# Side-chain swaps in an antibody designed against a HEPN domain protein

The starting design is an antibody Fv modelled against a largely helical face of pEK499-p136, a HEPN domain-containing protein from Mesorhizobium.

Target sequence: MGDESAPEPNMRDLMAPVAYVLLHWGWLEEEVRARIKAIEPDRQLSEQSVWVHWREVEPGACQRIRTNIEMLVDVRNCLAHGLCGANADPRSGNEPHVVCHAGASQRHFNISELEQVADALHVARNAVRDGRI

Starting design: VH: QITLKESGPTLVKPTQTLTLTCTFSGFSLSTRRLSVSWIRQPPGKALEWLASIRIFDITVNNPSLKSRLTVTKDTSKNQVVLTMTNMDPVDTATYYCARVGPSRRTYSLKAIWGQGTLVTVSS VL: DIQMTQSPSSLSTSVGDRVTITCRASQDISKYLAWYQQKPGKAPKLLIYAANTLQSGVASRFSGSGSGTDFTFTISSLQPEDVATYFCQQYNYYPWTFGQGTKLEIK

Here is the predicted structure of the unmutated complex.
Amino acid sequence: MGDESAPEPNMRDLMAPVAYVLLHWGWLEEEVRARIKAIEPDRQLSEQSVWVHWREVEPGACQRIRTNIEMLVDVRNCLAHGLCGANADPRSGNEPHVVCHAGASQRHFNISELEQVADALHVARNAVRDGRI
Amino acid sequence: QITLKESGPTLVKPTQTLTLTCTFSGFSLSTRRLSVSWIRQPPGKALEWLASIRIFDITVNNPSLKSRLTVTKDTSKNQVVLTMTNMDPVDTATYYCARVGPSRRTYSLKAIWGQGTLVTVSS
Amino acid sequence: DIQMTQSPSSLSTSVGDRVTITCRASQDISKYLAWYQQKPGKAPKLLIYAANTLQSGVASRFSGSGSGTDFTFTISSLQPEDVATYFCQQYNYYPWTFGQGTKLEIK
Repeated sequence: MGDESAPEPNMRDLMAPVAYVLLHWGWLEEEVRARIKAIEPDRQLSEQSVWVHWREVEPGACQRIRTNIEMLVDVRNCLAHGLCGANADPRSGNEPHVVCHAGASQRHFNISELEQVADALHVARNAVRDGRI
Repeated sequence: QITLKESGPTLVKPTQTLTLTCTFSGFSLSTRRLSVSWIRQPPGKALEWLASIRIFDITVNNPSLKSRLTVTKDTSKNQVVLTMTNMDPVDTATYYCARVGPSRRTYSLKAIWGQGTLVTVSS
Repeated sequence: DIQMTQSPSSLSTSVGDRVTITCRASQDISKYLAWYQQKPGKAPKLLIYAANTLQSGVASRFSGSGSGTDFTFTISSLQPEDVATYFCQQYNYYPWTFGQGTKLEIK
């Protein structure tokens, strides 16, 4: 007998990872803000996103980060703007997942995928913070 | 139950390119996009993380080796492939593939290791 | 890169004794610290993750503590089957880095 079954994930176990994707996105943006301020302390950051400001201040680094996270941004935008369903019913035959609109289609993300997105955003945050862009 | 198995040559000559394949059983890479890592251990020495391939095939390579490493995923074959160029005797090690997945929510680590394959680099 | 410094490098003690191994990170890694057991010719076995959380199926004599930079691994009462090399891993930052290991032997 090898492995024991883990308890089935519930709705709380599914929705917390959604929140963590959004939280790690916010932390990434705070690091971008900090980097802009370190380069141009007097720059006013109101009225536009930190990404618009960063492109003006340090366009090469901004482009490299944005390219690396392009697909993660799509997930974050799906969750922020298109979240329309969640299923954590163990009888459904599917792993717990959320459903998002992406234009005319739907995408779904399970817990493992959401955790990988949060982890990848954490890595991007560290790259910005440490200047390893 | 998810299992991983490394395969590839056990003997490689200096300057040659090593290609190792990690084959998954018990789930499909196309439907469950797990992160996969390559880790090696020279005889009698510490483990060294080499690279990870994550969601959307985003890769992270160890900076000390990054120009030598390529990690790709072939979901149709349920495989992850490590390519390492310009092999040297110091690269002699047991090579592991592993599903090692940190959670930034819980600090947890889901870790499933393959059995490992010894790769010897010599003339 | 984050250096993981493990102490001691080897340890010889008696069955039933308490074993303590420490691991220090060169910078704050929060609770992203794992402990592994490795026997000769085998893949590492995860014992503890999140600094202090015991992996399912692992004996309760194993425990961990710490956060930030200083971490401790404890075997409360050493058993003969615990002869192995033990090492820590940080997984907060890439590259993931491992301690050099502590070889544990029975007197």

Every structure and binding outcome here comes from computation, not experiment. Binder residues carry H: (heavy chain) or L: (light chain), and unprefixed residues belong to the target. Numbering runs sequentially along each chain.

CDR-H1 forms salt bridges with Glu95 and Glu113, while CDR-H2 lays H:Phe56 across Met71, Leu72 and Val75. In CDR-H3, H:Arg104 pairs with Asp119 and H:Arg105 with Glu115. CDR-L3 follows the helix from Asp119 to Arg129. Each variant is built on and compared with the template, the best design so far.

1. H:Pro102, in CDR-H3, only grazes Asp119. Does swapping H:Pro102 to Ile make the antibody a weaker binder? Prediction: no, a stronger one, and this variant becomes the template. The isoleucine brushes Glu115 and Asp119, too little contact to explain the gain. Removing proline's backbone constraint may let the loop settle differently.

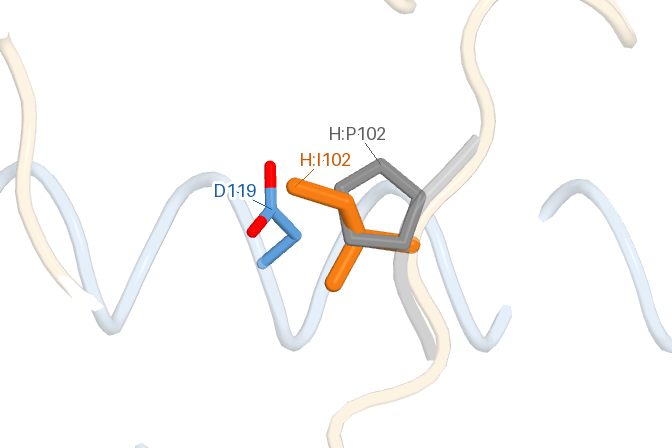
H:Pro102 to Ile beside Asp119, with the old side chain gray, the new one orange and the target blue. In every panel, a dashed line is a polar contact in that particular model; the text follows the consensus of the predictions, so the two can differ.

2. H:Arg33 rests against Glu113 and makes a backbone hydrogen bond with Gln116, while H:Ala111 has no lasting target contact. How do H:Arg33 to Ser and H:Ala111 to Ile affect the bound state? Prediction: it is stabilised, and both swaps carry forward. The serine keeps those contacts and adds Ser112, whereas H:Ile111 stays off the target. A smaller side chain may fit better here, but neither swap is tested alone.

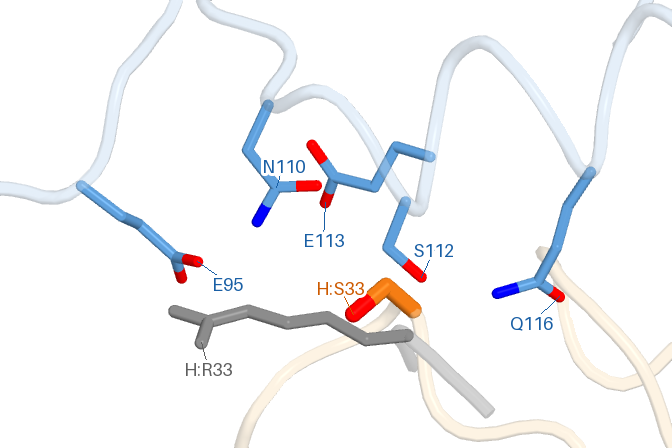
H:Arg33 to Ser near Ser112, Glu113 and Gln116.

3. In the template, H:Arg54 of CDR-H2 forms a salt bridge with Asp119. Is binding lower or higher after H:Arg54 to Val? Prediction: higher, so the template takes the valine. It merely skims Gln116, and H:Arg104 loses some contacts, but H:Val60 now meets Val123, and H:Pro63 and L:Asp1 engage Arg132. Removing the long, charged side chain probably lets the antibody sit closer to this end of the helix.

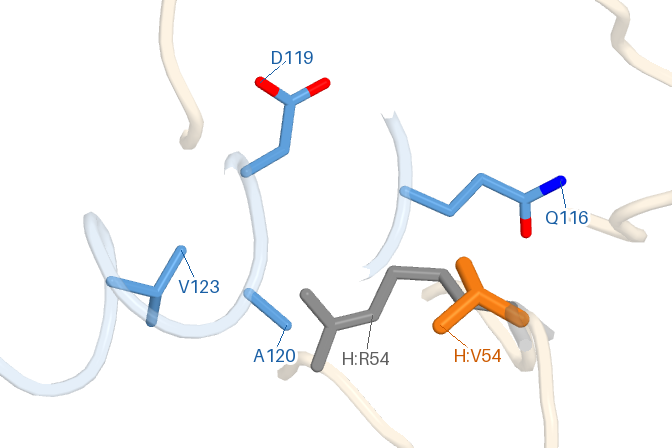
H:Arg54 to Val with Gln116, Asp119, Ala120 and Val123.

4. H:Ser33 now sits loosely by Ser112, Glu113 and Gln116, and L:Tyr93 leans on His122. L:Tyr49 grazes Gly2 and Asp3, while L:Leu54 is off the interface. Do H:Ser33 to Val, L:Tyr49 to Phe, L:Leu54 to Tyr and L:Tyr93 to Gln weaken binding? Prediction: no, it is essentially unchanged, and the template stays. H:Val33 makes a backbone hydrogen bond with Gln116 and L:Gln93 hydrogen-bonds to Arg129, while the other two hold no target contact. Gains and losses may cancel.

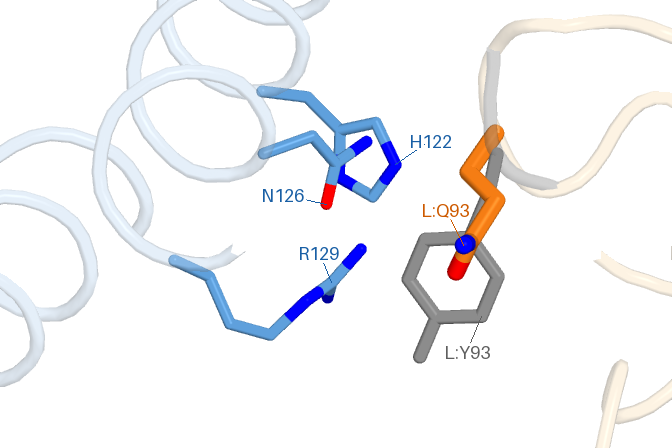
L:Tyr93 to Gln near His122, Asn126 and Arg129, with the old binder overlaid on the new pose.

5. H:Ile55 lies against Glu113 and Gln116, with a backbone hydrogen bond to the latter, and H:Thr106 hydrogen-bonds to Asp3. What do H:Ile55 to Asn and H:Thr106 to Asn do to the bound state? Prediction: it is greatly destabilised, and neither is kept. No reliable pose emerges, so new contacts cannot be read. Polar asparagine may be a poor substitute for isoleucine's nonpolar surface, though either swap could be responsible.

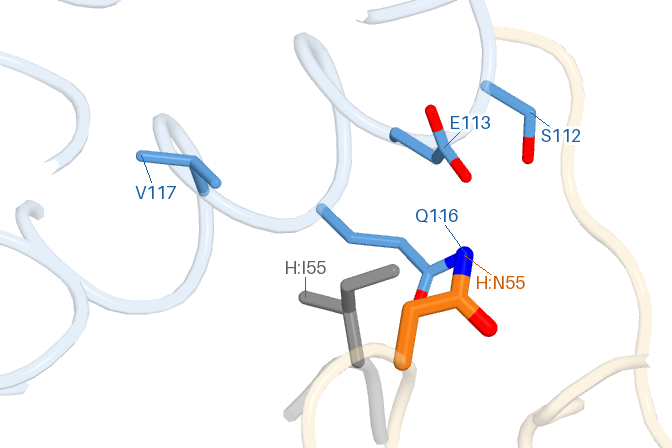
H:Ile55 to Asn, overlaid on the template's pose, with Glu113, Gln116 and Val117.

6. Here H:Arg105 hydrogen-bonds to the backbone of Pro7 and lies along Pro9 and Asp13. Does binding fall or rise after H:Arg105 to Gln? Prediction: it falls, so the arginine stays. The glutamine settles against Ala16 and Tyr20 instead. With acidic Asp13 and Glu115 in the neighbourhood, the loss of positive charge is a plausible cause.

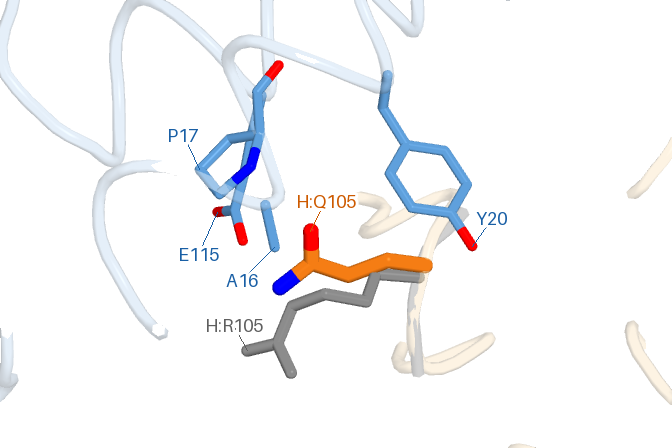
H:Arg105 to Gln near Ala16, Tyr20 and Glu115, with the old binder overlaid on the new pose.

7. H:Val54 skims Gln116, H:Ile55 covers Glu113 and Gln116, H:Ile102 grazes Glu115, and L:Gln55 is away from the target. Do H:Val54 to Leu, H:Ile55 to Phe, H:Ile102 to Arg and L:Gln55 to Arg make a weaker binder? Prediction: no, a stronger one, and all four enter the template. H:Leu54 presses on Gln116, H:Phe55 extends to Phe109 and Val117, and H:Arg102 forms a salt bridge with Asp119. L:Arg55 remains off the interface. Fuller packing by CDR-H2 may help, but this variant cannot apportion the credit.

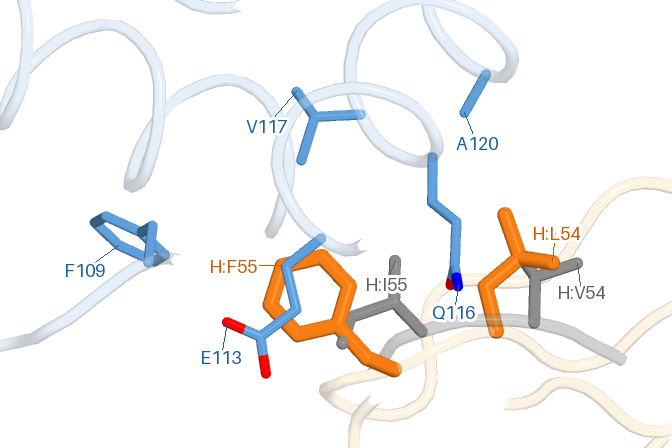
H:Ile55 to Phe and H:Val54 to Leu with Phe109, Glu113, Gln116 and Val117.

8. H:Ser33 hydrogen-bonds to Asn110, and H:Phe55 spans Phe109, Glu113, Gln116 and Val117. How does the bound state respond to H:Ser33 to Gly and H:Phe55 to Ile? Prediction: it is about as stable, and the template is retained. Both positions keep their backbone hydrogen bonds with Gln116, but let go of Asn110, Phe109 and Val117. Neighbouring H:Phe56 picks up Val75 and Phe109, which may compensate.

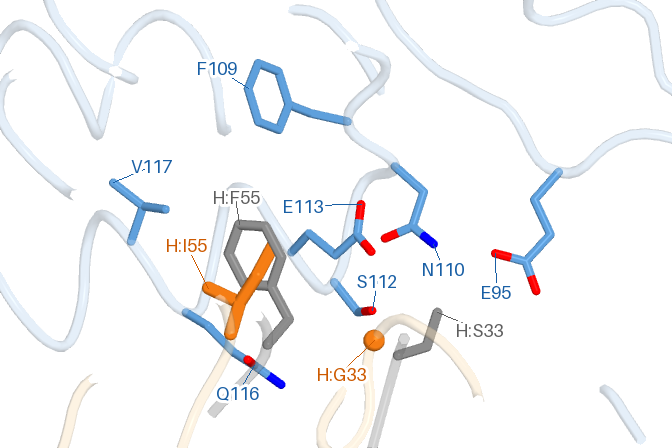
H:Phe55 to Ile and H:Ser33 to Gly with Phe109, Asn110, Glu113 and Gln116.

9. H:Thr106 lightly touches Asp3 and Ala6, and L:Tyr93 rests on His122. Is binding lower or higher with H:Thr106 to Ile and L:Tyr93 to Pro? Prediction: much lower, and the variant is dropped. The antibody cannot be placed with confidence. Proline removes an aromatic ring and could distort CDR-L3. However, H:Thr106 is also replaced in variant 5, so the threonine may matter too.

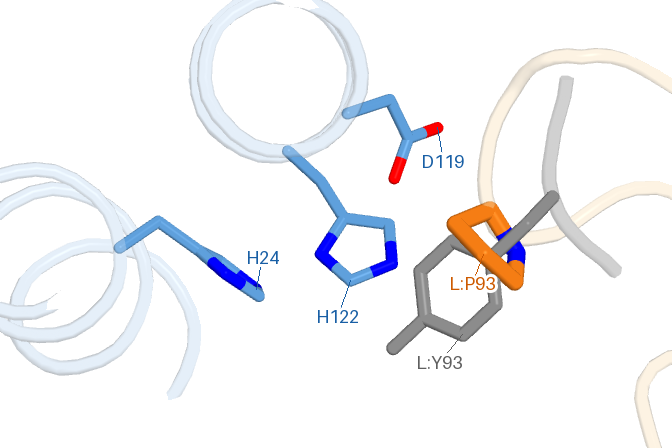
L:Tyr93 to Pro with His24, Asp119 and His122.

10. H:Phe55 still covers Phe109, Glu113, Gln116 and Val117, and H:Arg102 pairs with Asp119. Do H:Phe55 to Ile and H:Arg102 to Ile weaken the binder? Prediction: no, they strengthen it, giving a new template. H:Ile55 holds Glu113, Gln116 and Val117, while H:Ile102 gives up the salt bridge. The pose shifts, bringing H:Arg32 onto Phe109 and H:Leu34 onto Gln116, which may outweigh that loss. This design differs from variant 3 only by H:Leu54 and L:Arg55, so its predicted advantage over that variant lies with one or both of them.

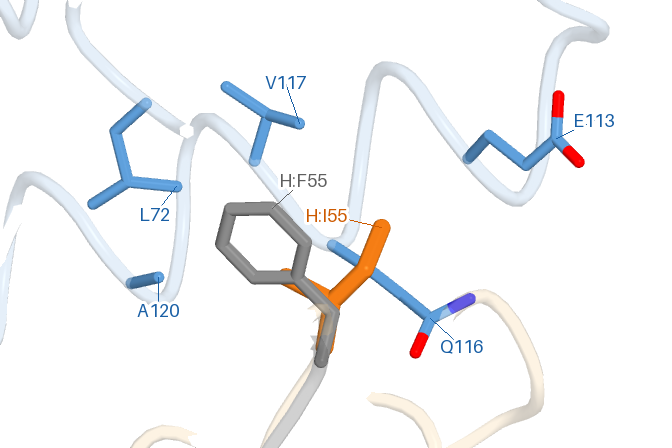
H:Phe55 to Ile near Glu113, Gln116 and Val117, with the old binder overlaid on the new pose.

11. H:Leu54 now sits on Ala120 and Val123, and H:Phe56 on Met71, Leu72 and Val75. What is the impact of H:Leu54 to Asp and H:Phe56 to Leu on the bound state? Prediction: it is strongly destabilised, and both are discarded. The aspartate hardly reaches Ala120, H:Leu56 misses Val75, and H:Arg32 loses contacts with His108, Phe109 and Glu113. A carboxylate probably suits a nonpolar patch beside Asp119 poorly, and losing the aromatic ring may add to the cost.

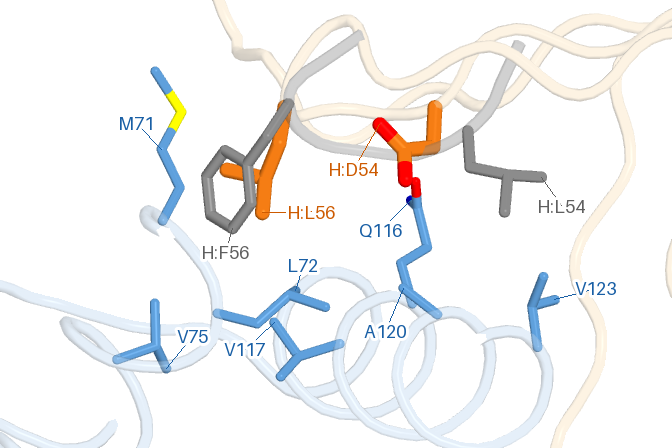
H:Phe56 to Leu and H:Leu54 to Asp with Met71, Leu72, Val75, Ala120 and Val123.

12. H:Arg104 touches His24 and His122 and pairs with Asp119, while H:Arg105 touches Ala16 and Tyr20 and pairs with Glu115. Is binding lower or higher after H:Arg104 to Glu and H:Arg105 to Phe? Prediction: lower, so both arginines remain. The glutamate meets Tyr20 and hydrogen-bonds to His24, and the phenylalanine finds Arg12 and Ala16. Both salt bridges vanish, as do the hydrogen bonds from L:Asn92 to His122. This acidic stretch probably prefers a positively charged loop.

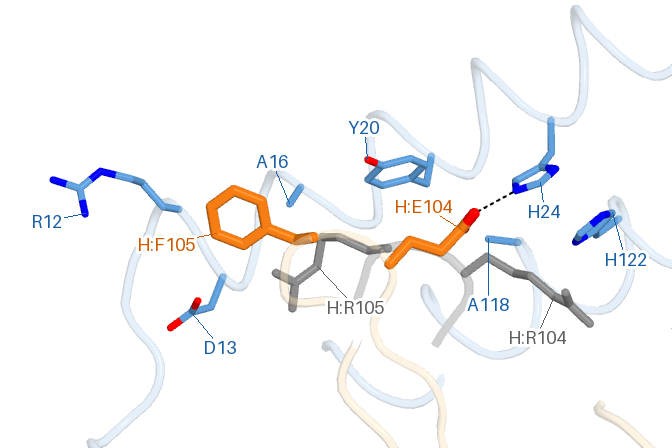
H:Arg104 to Glu and H:Arg105 to Phe with Arg12, Ala16, Tyr20, His24 and His122.

13. H:Arg32 engages His108, Phe109, Glu113 and Gln116, and H:Phe56 covers the Leu72 patch. H:Arg104 holds His24, Asp119 and His122, and L:Tyr94 rests on Val123. How do H:Arg32 to His, H:Phe56 to Val, H:Arg104 to Tyr and L:Tyr94 to Phe affect the bound state? Prediction: it is severely destabilised, and the template stands. There is no dependable pose to inspect. Removing salt-bridging arginines while shrinking a hydrophobic anchor is a likely cause, though the individual effects cannot be separated.

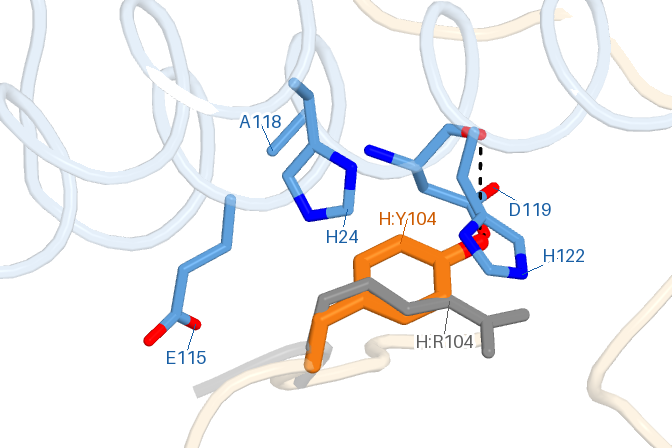
H:Arg104 to Tyr with His24, Glu115, Asp119 and His122.

14. L:Pro95, in CDR-L3, makes only glancing contact with Arg132. Does L:Pro95 to Gln make the antibody a weaker binder? Prediction: yes, much weaker, so the proline stays. The glutamine reaches Val123 and hydrogen-bonds to Asn126, but the pose shifts and CDR-H1 loses contacts with Phe109 and Gln116. Proline here commonly sets the shape of CDR-L3, so its value is probably structural.

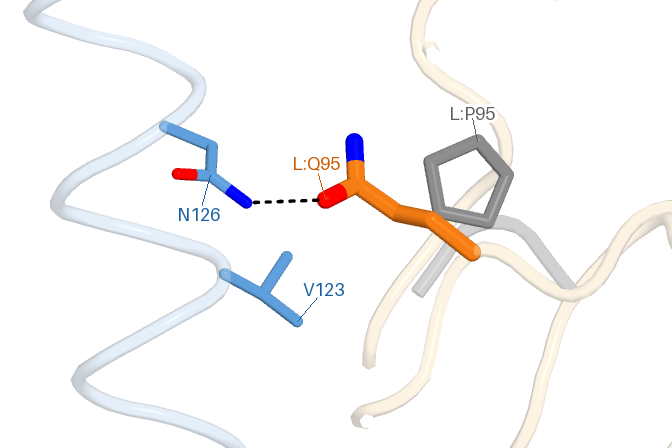
L:Pro95 to Gln near Val123 and Asn126, with the old binder overlaid on the new pose.

The best design overall is variant 10, predicted to bind far better than the start. It carries H:Arg33 to Ser, H:Arg54 to Leu, H:Pro102 to Ile, H:Ala111 to Ile and L:Gln55 to Arg.

Final design: VH: QITLKESGPTLVKPTQTLTLTCTFSGFSLSTRSLSVSWIRQPPGKALEWLASILIFDITVNNPSLKSRLTVTKDTSKNQVVLTMTNMDPVDTATYYCARVGISRRTYSLKIIWGQGTLVTVSS VL: DIQMTQSPSSLSTSVGDRVTITCRASQDISKYLAWYQQKPGKAPKLLIYAANTLRSGVASRFSGSGSGTDFTFTISSLQPEDVATYFCQQYNYYPWTFGQGTKLEIK

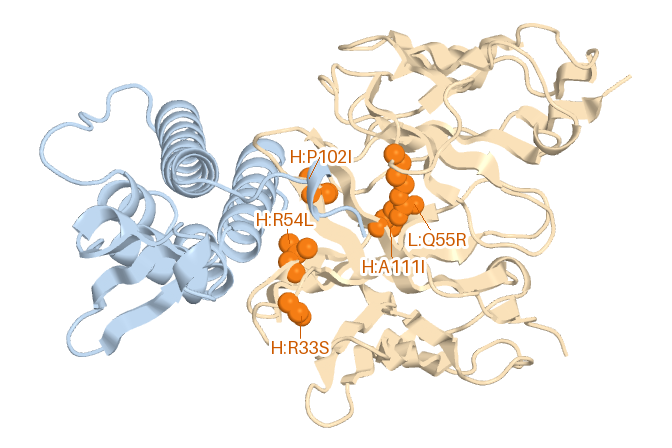
The final complex, with the target pale blue, the binder pale orange and the side chains that differ from the start as orange spheres.

For this target, the predictions favor a hydrophobic CDR-H2 supported by positive charges in the other heavy-chain loops. That means aliphatic H:Leu54 over Ala120 and Val123, nonpolar H:Ile55 by Val117 (phenylalanine is tolerated), and aromatic H:Phe56 on Met71, Leu72 and Val75. H:Arg32, H:Arg104 and H:Arg105 complement Glu113, Asp119 and Glu115 respectively, while CDR-L3 hydrogen-bonds to His122 and covers Val123.

The predictions argue against charge at H:54, removing the CDR-H3 arginines and replacing L:Pro95. Less certainly, they also discourage a polar residue at H:55 and changes to H:Thr106. A swap is best judged across the whole interface, since predicted binding can rise when a salt bridge is lost and fall when a hydrogen bond is gained.